# Reading a nanobody interface on HypA

The binder covers a patch of the hydrogenase maturation factor HypA where a helix lies beside a β-strand near the end of the chain. This surface offers small nonpolar side chains, a few charges and a strand edge open to hydrogen bonding. All structures and binding outcomes here are computed predictions, not measurements.

Target sequence: MHEMALVRSIMEVVIEEAEAAGAAEVTAVHLEVGEGRDIVIDLFESLFQFLARGSVAENARVVISAVPYRVRCNRCGEEFHLDFKDRLSQTCLGCGADRDYTLISGNELCINKIEAIPRTW

Starting nanobody (VHH): QLQLVESGGGLVQAGGSLRLSCTASGSTGAMGWFRQGPGKEREFVAYINANGLVLYYADSVKGRFTISRDNAKNTLYLQMNSLKSEDTAVYYCAASLGKYSPEFEVWGKGTRVTVSS

Numbering runs sequentially along each chain and follows no antibody scheme.

Initially, binder L53 and L55, in and just after CDR2, pair their backbones with the target strand at I114 and A116. Binder V54 and Y56 reach both helix and strand, while binder N51 hydrogen-bonds to target E17 and binder F44 rests against target W121. Each variant is built on and compared with the incumbent, the best design so far. All replacements are in the binder.

## CDR2 and the adjacent framework

Problem 1. Binder L53 lies against target E17 and I111 and shares backbone hydrogen bonding with I114. What does L53→S do?

Solution. The modelled interaction gets much weaker, and the binder cannot be placed reliably. Serine is small and polar, so it probably leaves bare the surface that leucine covers.

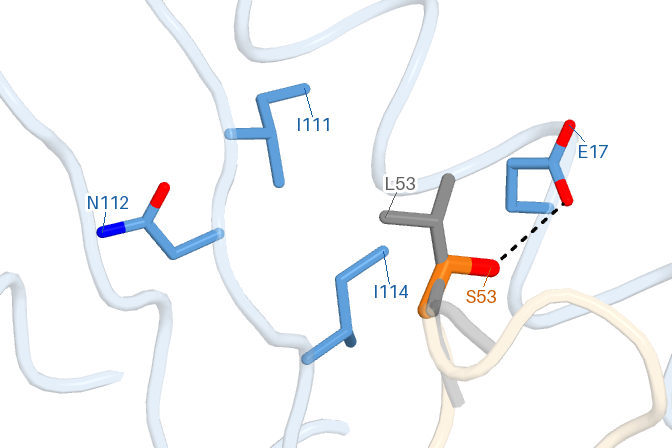
L53→S beside target E17, I111 and I114, with the old side chain gray, the new one orange and target residues blue. The close-ups each come from a single predicted structure, whose polar contacts are dashed; some don't hold up in repeat predictions, and the text doesn't count them.

Problem 2. Binder Y47 grazes target A21, and binder V54 nestles among target E17, A21 and I114. How does Y47→M/V54→Y fare?

Solution. Predicted binding weakens sharply, with no dependable arrangement of the complex. Tyrosine may be too bulky for valine's place between helix and strand, though methionine could also contribute.

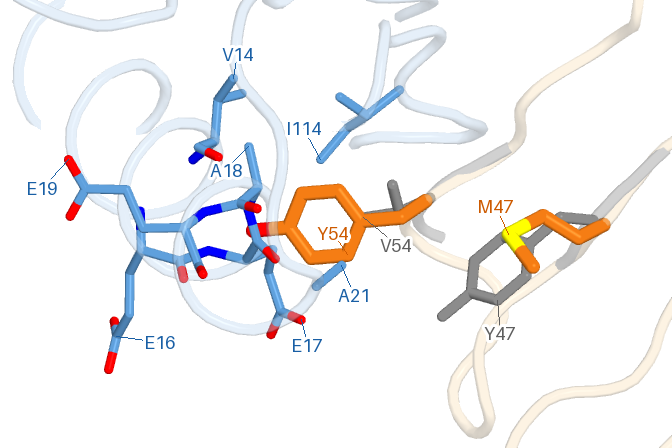
Y47→M/V54→Y laid onto the earlier pose, near target E17, A21 and I114.

## The CDR3 rim

Problem 3. Binder P102, in CDR3, has no consistent contact with the target. What follows from P102→Q?

Solution. The modelled interaction gets stronger, and this variant becomes the incumbent. Q102 brushes target A21, P118 and T120, and binder Y100 gains a hydrogen bond to target E17. Exchanging rigid proline for a longer polar residue may let the loop settle against the target.

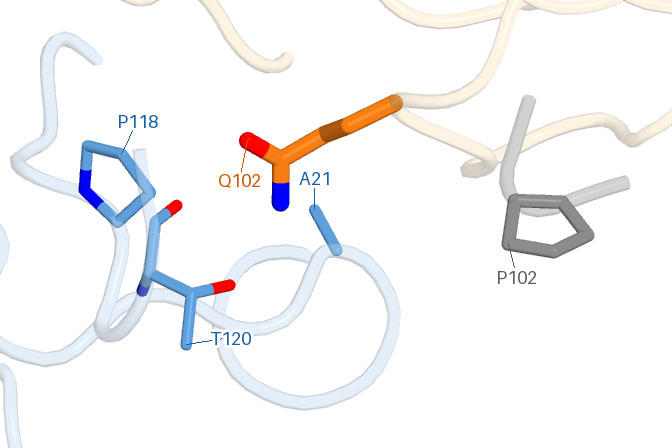
P102→Q near target A21, P118 and T120, with the old binder laid onto the new pose.

## Along the paired strands

Problem 4. Binder L53 covers target I111 and part of E17. What happens with L53→D?

Solution. The predicted interaction is far weaker. The binder adopts a different pose, in which D53 makes no lasting target contact. A short carboxylate probably suits neither nonpolar I111 nor negatively charged E17.

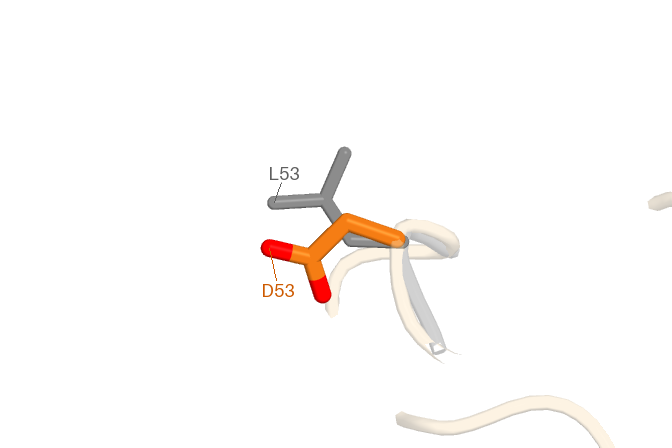
L53→D, with the old binder laid onto the new pose.

Problem 5. Binder V54 touches target E17, A21 and I114, while binder L55 leans on target K113 and pairs with the strand backbone. What does V54→E/L55→Y do?

Solution. It greatly weakens the modelled interaction, leaving the binder's position uncertain. Burying a negative charge near target E17 is a plausible cause, but the tyrosine's effect cannot be separated from it.

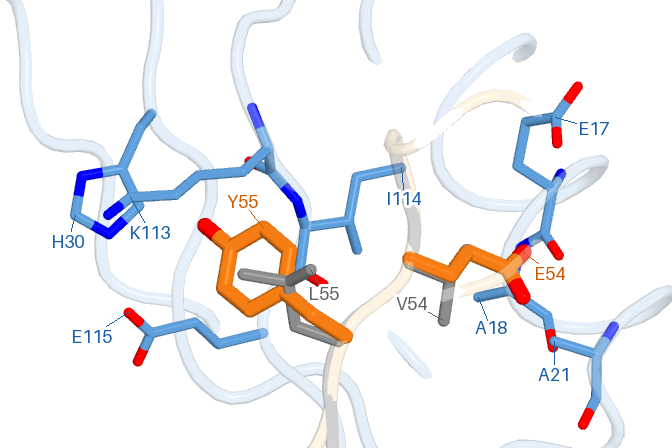
V54→E/L55→Y laid onto the earlier pose, near target E17, A21, K113 and I114.

Problem 6. Binder L53 contacts target E17 and I111. Binder Y56 hydrogen-bonds to the backbone of target A21 and A23 and lies along A116, I117 and P118. How does L53→I/Y56→I compare?

Solution. Computed binding is much weaker. I53 keeps the backbone pairing but touches target K113 and I114 instead of E17 and I111. I56 retains the nonpolar contacts and reaches target W121, without tyrosine's hydrogen bonds. Binder Y47 settles against target A21 and W121, while binder Y100 loses E17 and A21. Altered packing at either replaced position could be responsible.

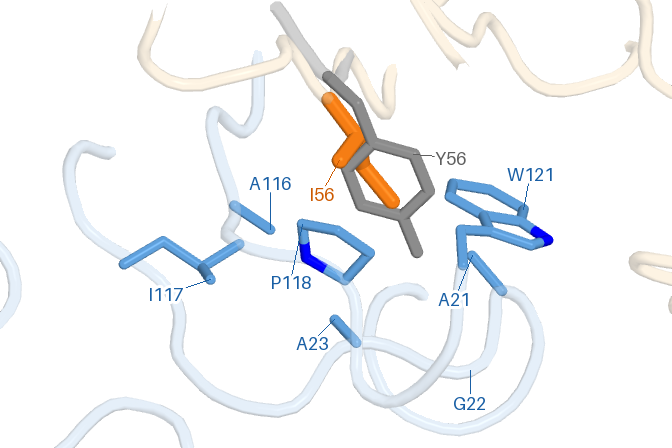
Y56→I among target A21, A23, A116, P118 and W121.

Problem 7. Binder Y47 only skims target A21, whereas binder L53 sits against target E17 and I111. What comes of Y47→W/L53→F?

Solution. A large loss in predicted binding follows, and no trustworthy pose emerges. Both side chains grow, so crowding at either site is possible.

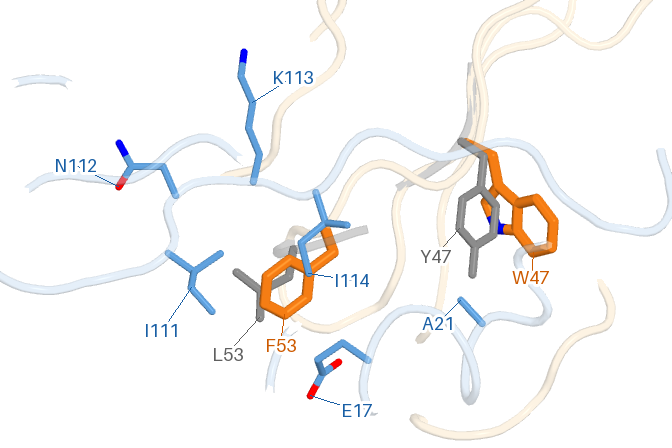
Y47→W/L53→F laid onto the earlier pose, near target E17, A21 and I111.

Problem 8. Binder V54 occupies the space bounded by target E17, A21 and I114. What is the effect of V54→F alone?

Solution. The modelled interaction becomes far weaker, and the binder's placement is unreliable. Phenylalanine is also hydrophobic, which suggests that the trouble is size or shape: the space seems to admit valine but not a ring.

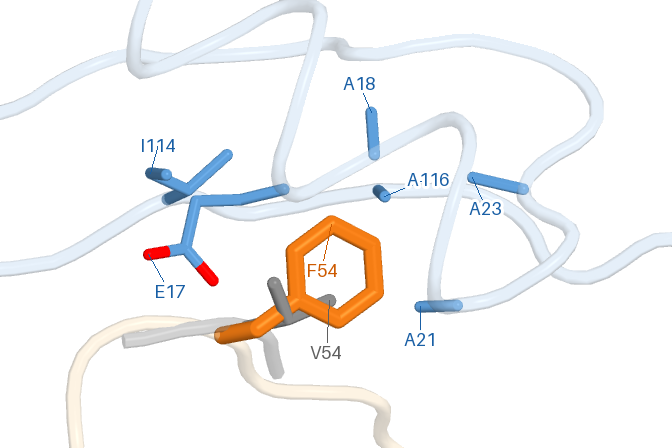
V54→F among target E17, A18, A21, I114 and A116.

Problem 9. L53→I alone puts an isomer in place of the leucine touching target E17 and I111. How does it fare?

Solution. Predicted binding falls steeply, with no well-defined complex. Isoleucine matches leucine in size and greasiness but branches nearer the backbone, so shape appears to matter. This replacement could by itself account for the result of L53→I/Y56→I.

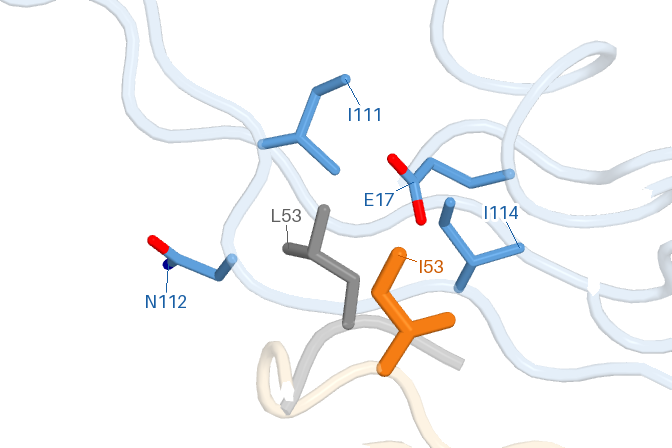
L53→I laid onto the earlier pose, beside target E17, I111 and I114.

## Over the helix

Problem 10. Binder Y100 hydrogen-bonds to target E17 and covers A20 and A21. What does Y100→G do?

Solution. The modelled interaction is about as strong as before, and the incumbent stays. G100 has no persistent target contact, while binder Y56 now also rests against target A23. The contacts do not explain why so little changes; the ring at position 100 appears dispensable.

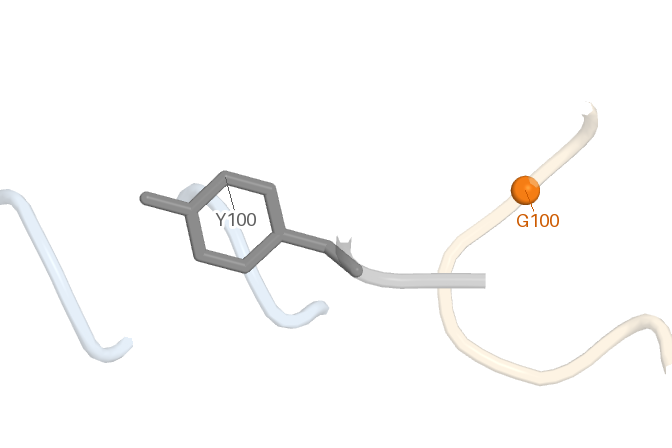
Y100→G, with the old binder laid onto the new pose.

## The target strand and its tail

Problem 11. Binder L55 lies against target K113, and binder Q102 lightly meets target A21, P118 and T120. What happens with L55→E/Q102→V?

Solution. The computed interaction weakens greatly. E55 keeps the K113 contact and backbone pairing, but V102 makes no regular contact, and binder Y100 loses target E17 and A21. Since removing the Y100 side chain is tolerated, that loss is an unlikely full explanation. Glutamate may be a poor neighbour for target E115, but neither replacement is tested alone.

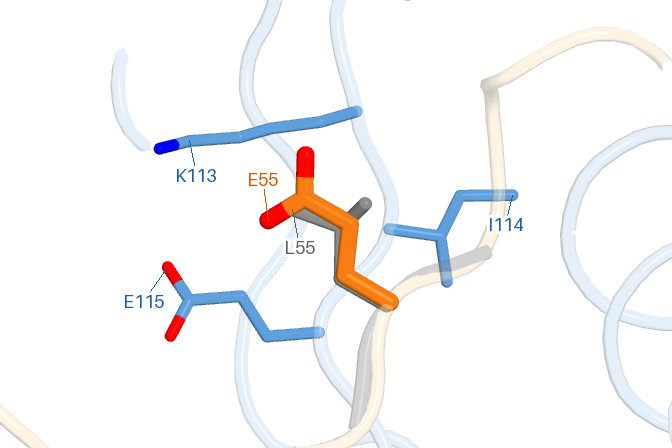
L55→E beside target K113, I114 and E115.

Problem 12. Binder L53 spans target E17 and I111. How does L53→T compare?

Solution. Modelled binding is much weaker, and the pose is left in doubt. Threonine is short, polar and branched near the backbone, so it probably cannot reproduce leucine's reach.

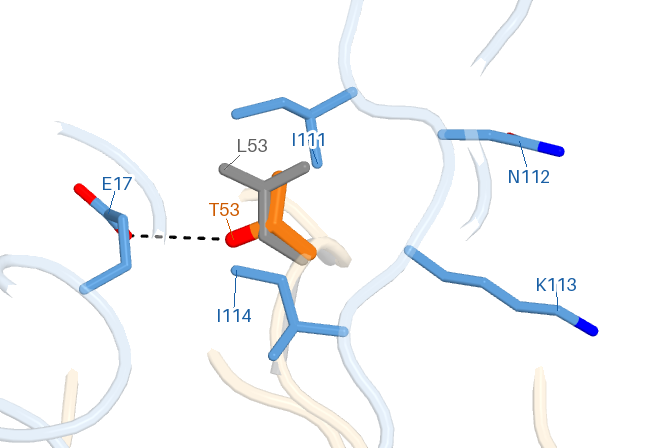
L53→T beside target E17, I111, K113 and I114.

Problem 13. Binder Y56 hydrogen-bonds to the target backbone at A21 and A23 and covers A116, I117 and P118. Binder Q102 grazes target A21, P118 and T120. What does Y56→F/Q102→L do?

Solution. Predicted strength is essentially unchanged, so the incumbent is kept. F56 lacks the hydrogen bonds but still touches the same target residues, and L102 meets target W121. The ring may matter more than its hydroxyl, although leucine could be offsetting a loss.

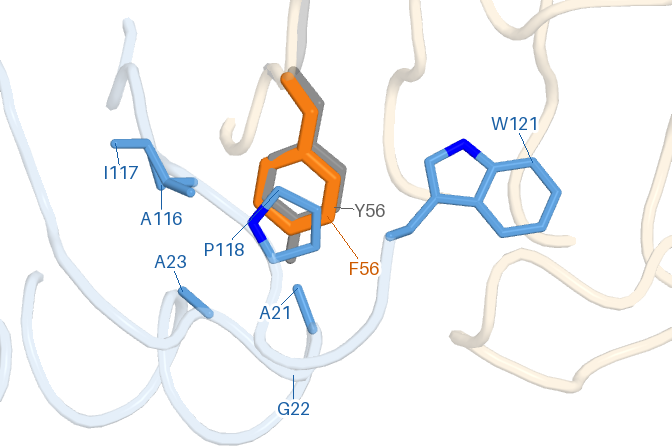
Y56→F among target A21, A23, A116, I117 and P118.

Problem 14. Binder L53 rests on target E17 and I111, and binder Y56 bridges from target A21 and A23 to the strand. What follows from L53→H/Y56→W?

Solution. The modelled interaction gets far weaker, without a credible binding arrangement. Polar, flat histidine is the likelier cause given the other results at position 53, but tryptophan may also crowd its site.

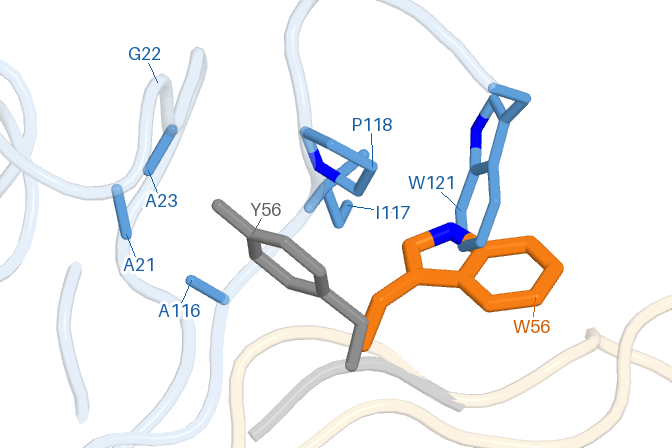
Y56→W laid onto the earlier pose, near target A21, A116, P118 and W121.

## The interface margins

Problem 15. Binder N49 just reaches target E17, and binder E105 in CDR3 has no sustained target contact. How does N49→S/E105→D fare?

Solution. Predicted binding strengthens, making this the incumbent, with Q102 retained. Neither S49 nor D105 contacts the target consistently, so their contacts do not explain the gain. The shorter side chains might help the loops settle, but neither can be credited separately.

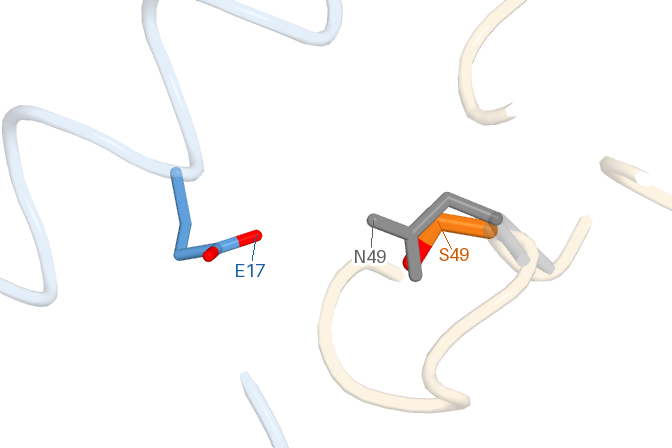
N49→S near target E17.

## Both ends of the binder strand

Problem 16. Binder L53 still touches target E17 and I111. Binder Y56 now hydrogen-bonds to the backbone of target A21 and contacts A116, I117, P118 and W121. What does L53→D/Y56→L do?

Solution. It makes the modelled interaction much weaker. D53 keeps the backbone pairing but brings its charge close to target E17, while L56 touches only A116, P118 and W121. Binder N51 and Y100 lose their hydrogen bonds to E17, and binder Q102 switches its hydrogen bond from the backbone of target T120 to that of A21. Binder F44 gains contact with target P118, and binder Y57 pairs with target A116. Charge repulsion probably contributes, consistent with L53→D alone.

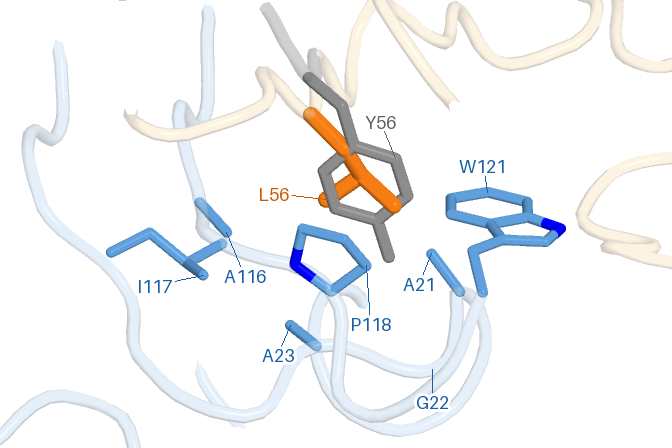
Y56→L among target A21, A116, P118 and W121.

Problem 17. With binder L53 on target E17 and I111, and binder Y56 between target A21 and the strand's end, what comes of L53→W/Y56→S?

Solution. Computed binding drops a long way. W53 keeps the backbone pairing and E17 but reaches target V13 instead of I111. S56 hydrogen-bonds to the backbone of target A116, without the ring's packing. Binder Y47 and V54 gain contact with target A21 and I114 respectively, and binder K62 forms a salt bridge with target E115. Binder Y100 loses target E17 and A21, and binder Q102 loses its bond to target T120. The new contacts apparently cannot replace the fit of leucine and tyrosine.

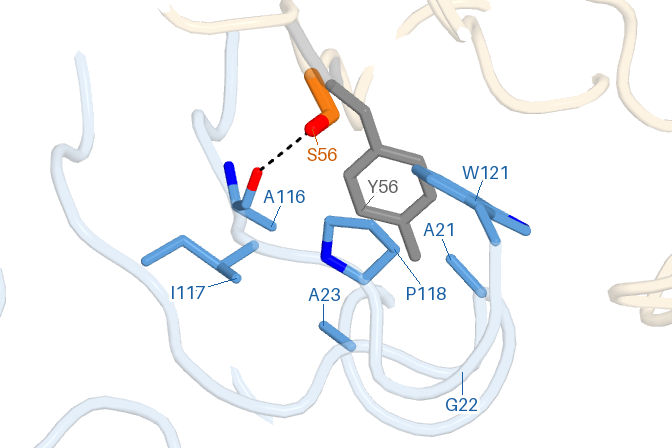
Y56→S among target A21, A116, I117, P118 and W121.

## The whole interface

The best design carries P102→Q and N49→S/E105→D. Its modelled interaction is far stronger than that of the starting nanobody, and its interface is predicted with confidence.

Final sequence: QLQLVESGGGLVQAGGSLRLSCTASGSTGAMGWFRQGPGKEREFVAYISANGLVLYYADSVKGRFTISRDNAKNTLYLQMNSLKSEDTAVYYCAASLGKYSQEFDVWGKGTRVTVSS

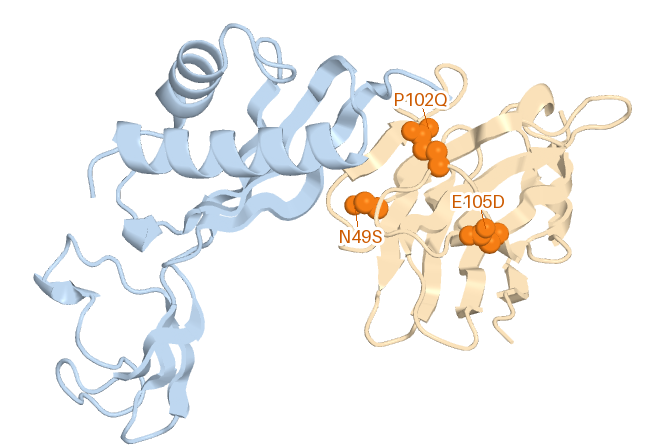
The final complex, with the target pale blue, the binder pale orange and the side chains that differ from the start as orange spheres.

The predictions favor a binder whose positions 53 to 56 carry the interface, pairing with the backbone of target I114 and A116. Pairing alone is insufficient, since several variants keep it yet have much weaker predicted binding. Position 53 does best with leucine against target E17 and I111, and position 54 with compact valine against E17 and A21. Leucine at 55 suits target K113, though alternatives appear only alongside other replacements. At 56, the evidence, also from paired replacements, favors tyrosine or phenylalanine over target A116, I117 and P118.

Around this core, binder F44 covers target W121 and binder N51 hydrogen-bonds to target E17, though neither is varied. The predictions prefer glutamine to proline at binder position 102, where it bonds to the backbone of target T120, and they favor binder S49 and D105 together. Binder Y100 appears optional despite its contacts. They argue against small polar residues or even isoleucine at 53, bulky rings at 54, and negative charge beside target E17.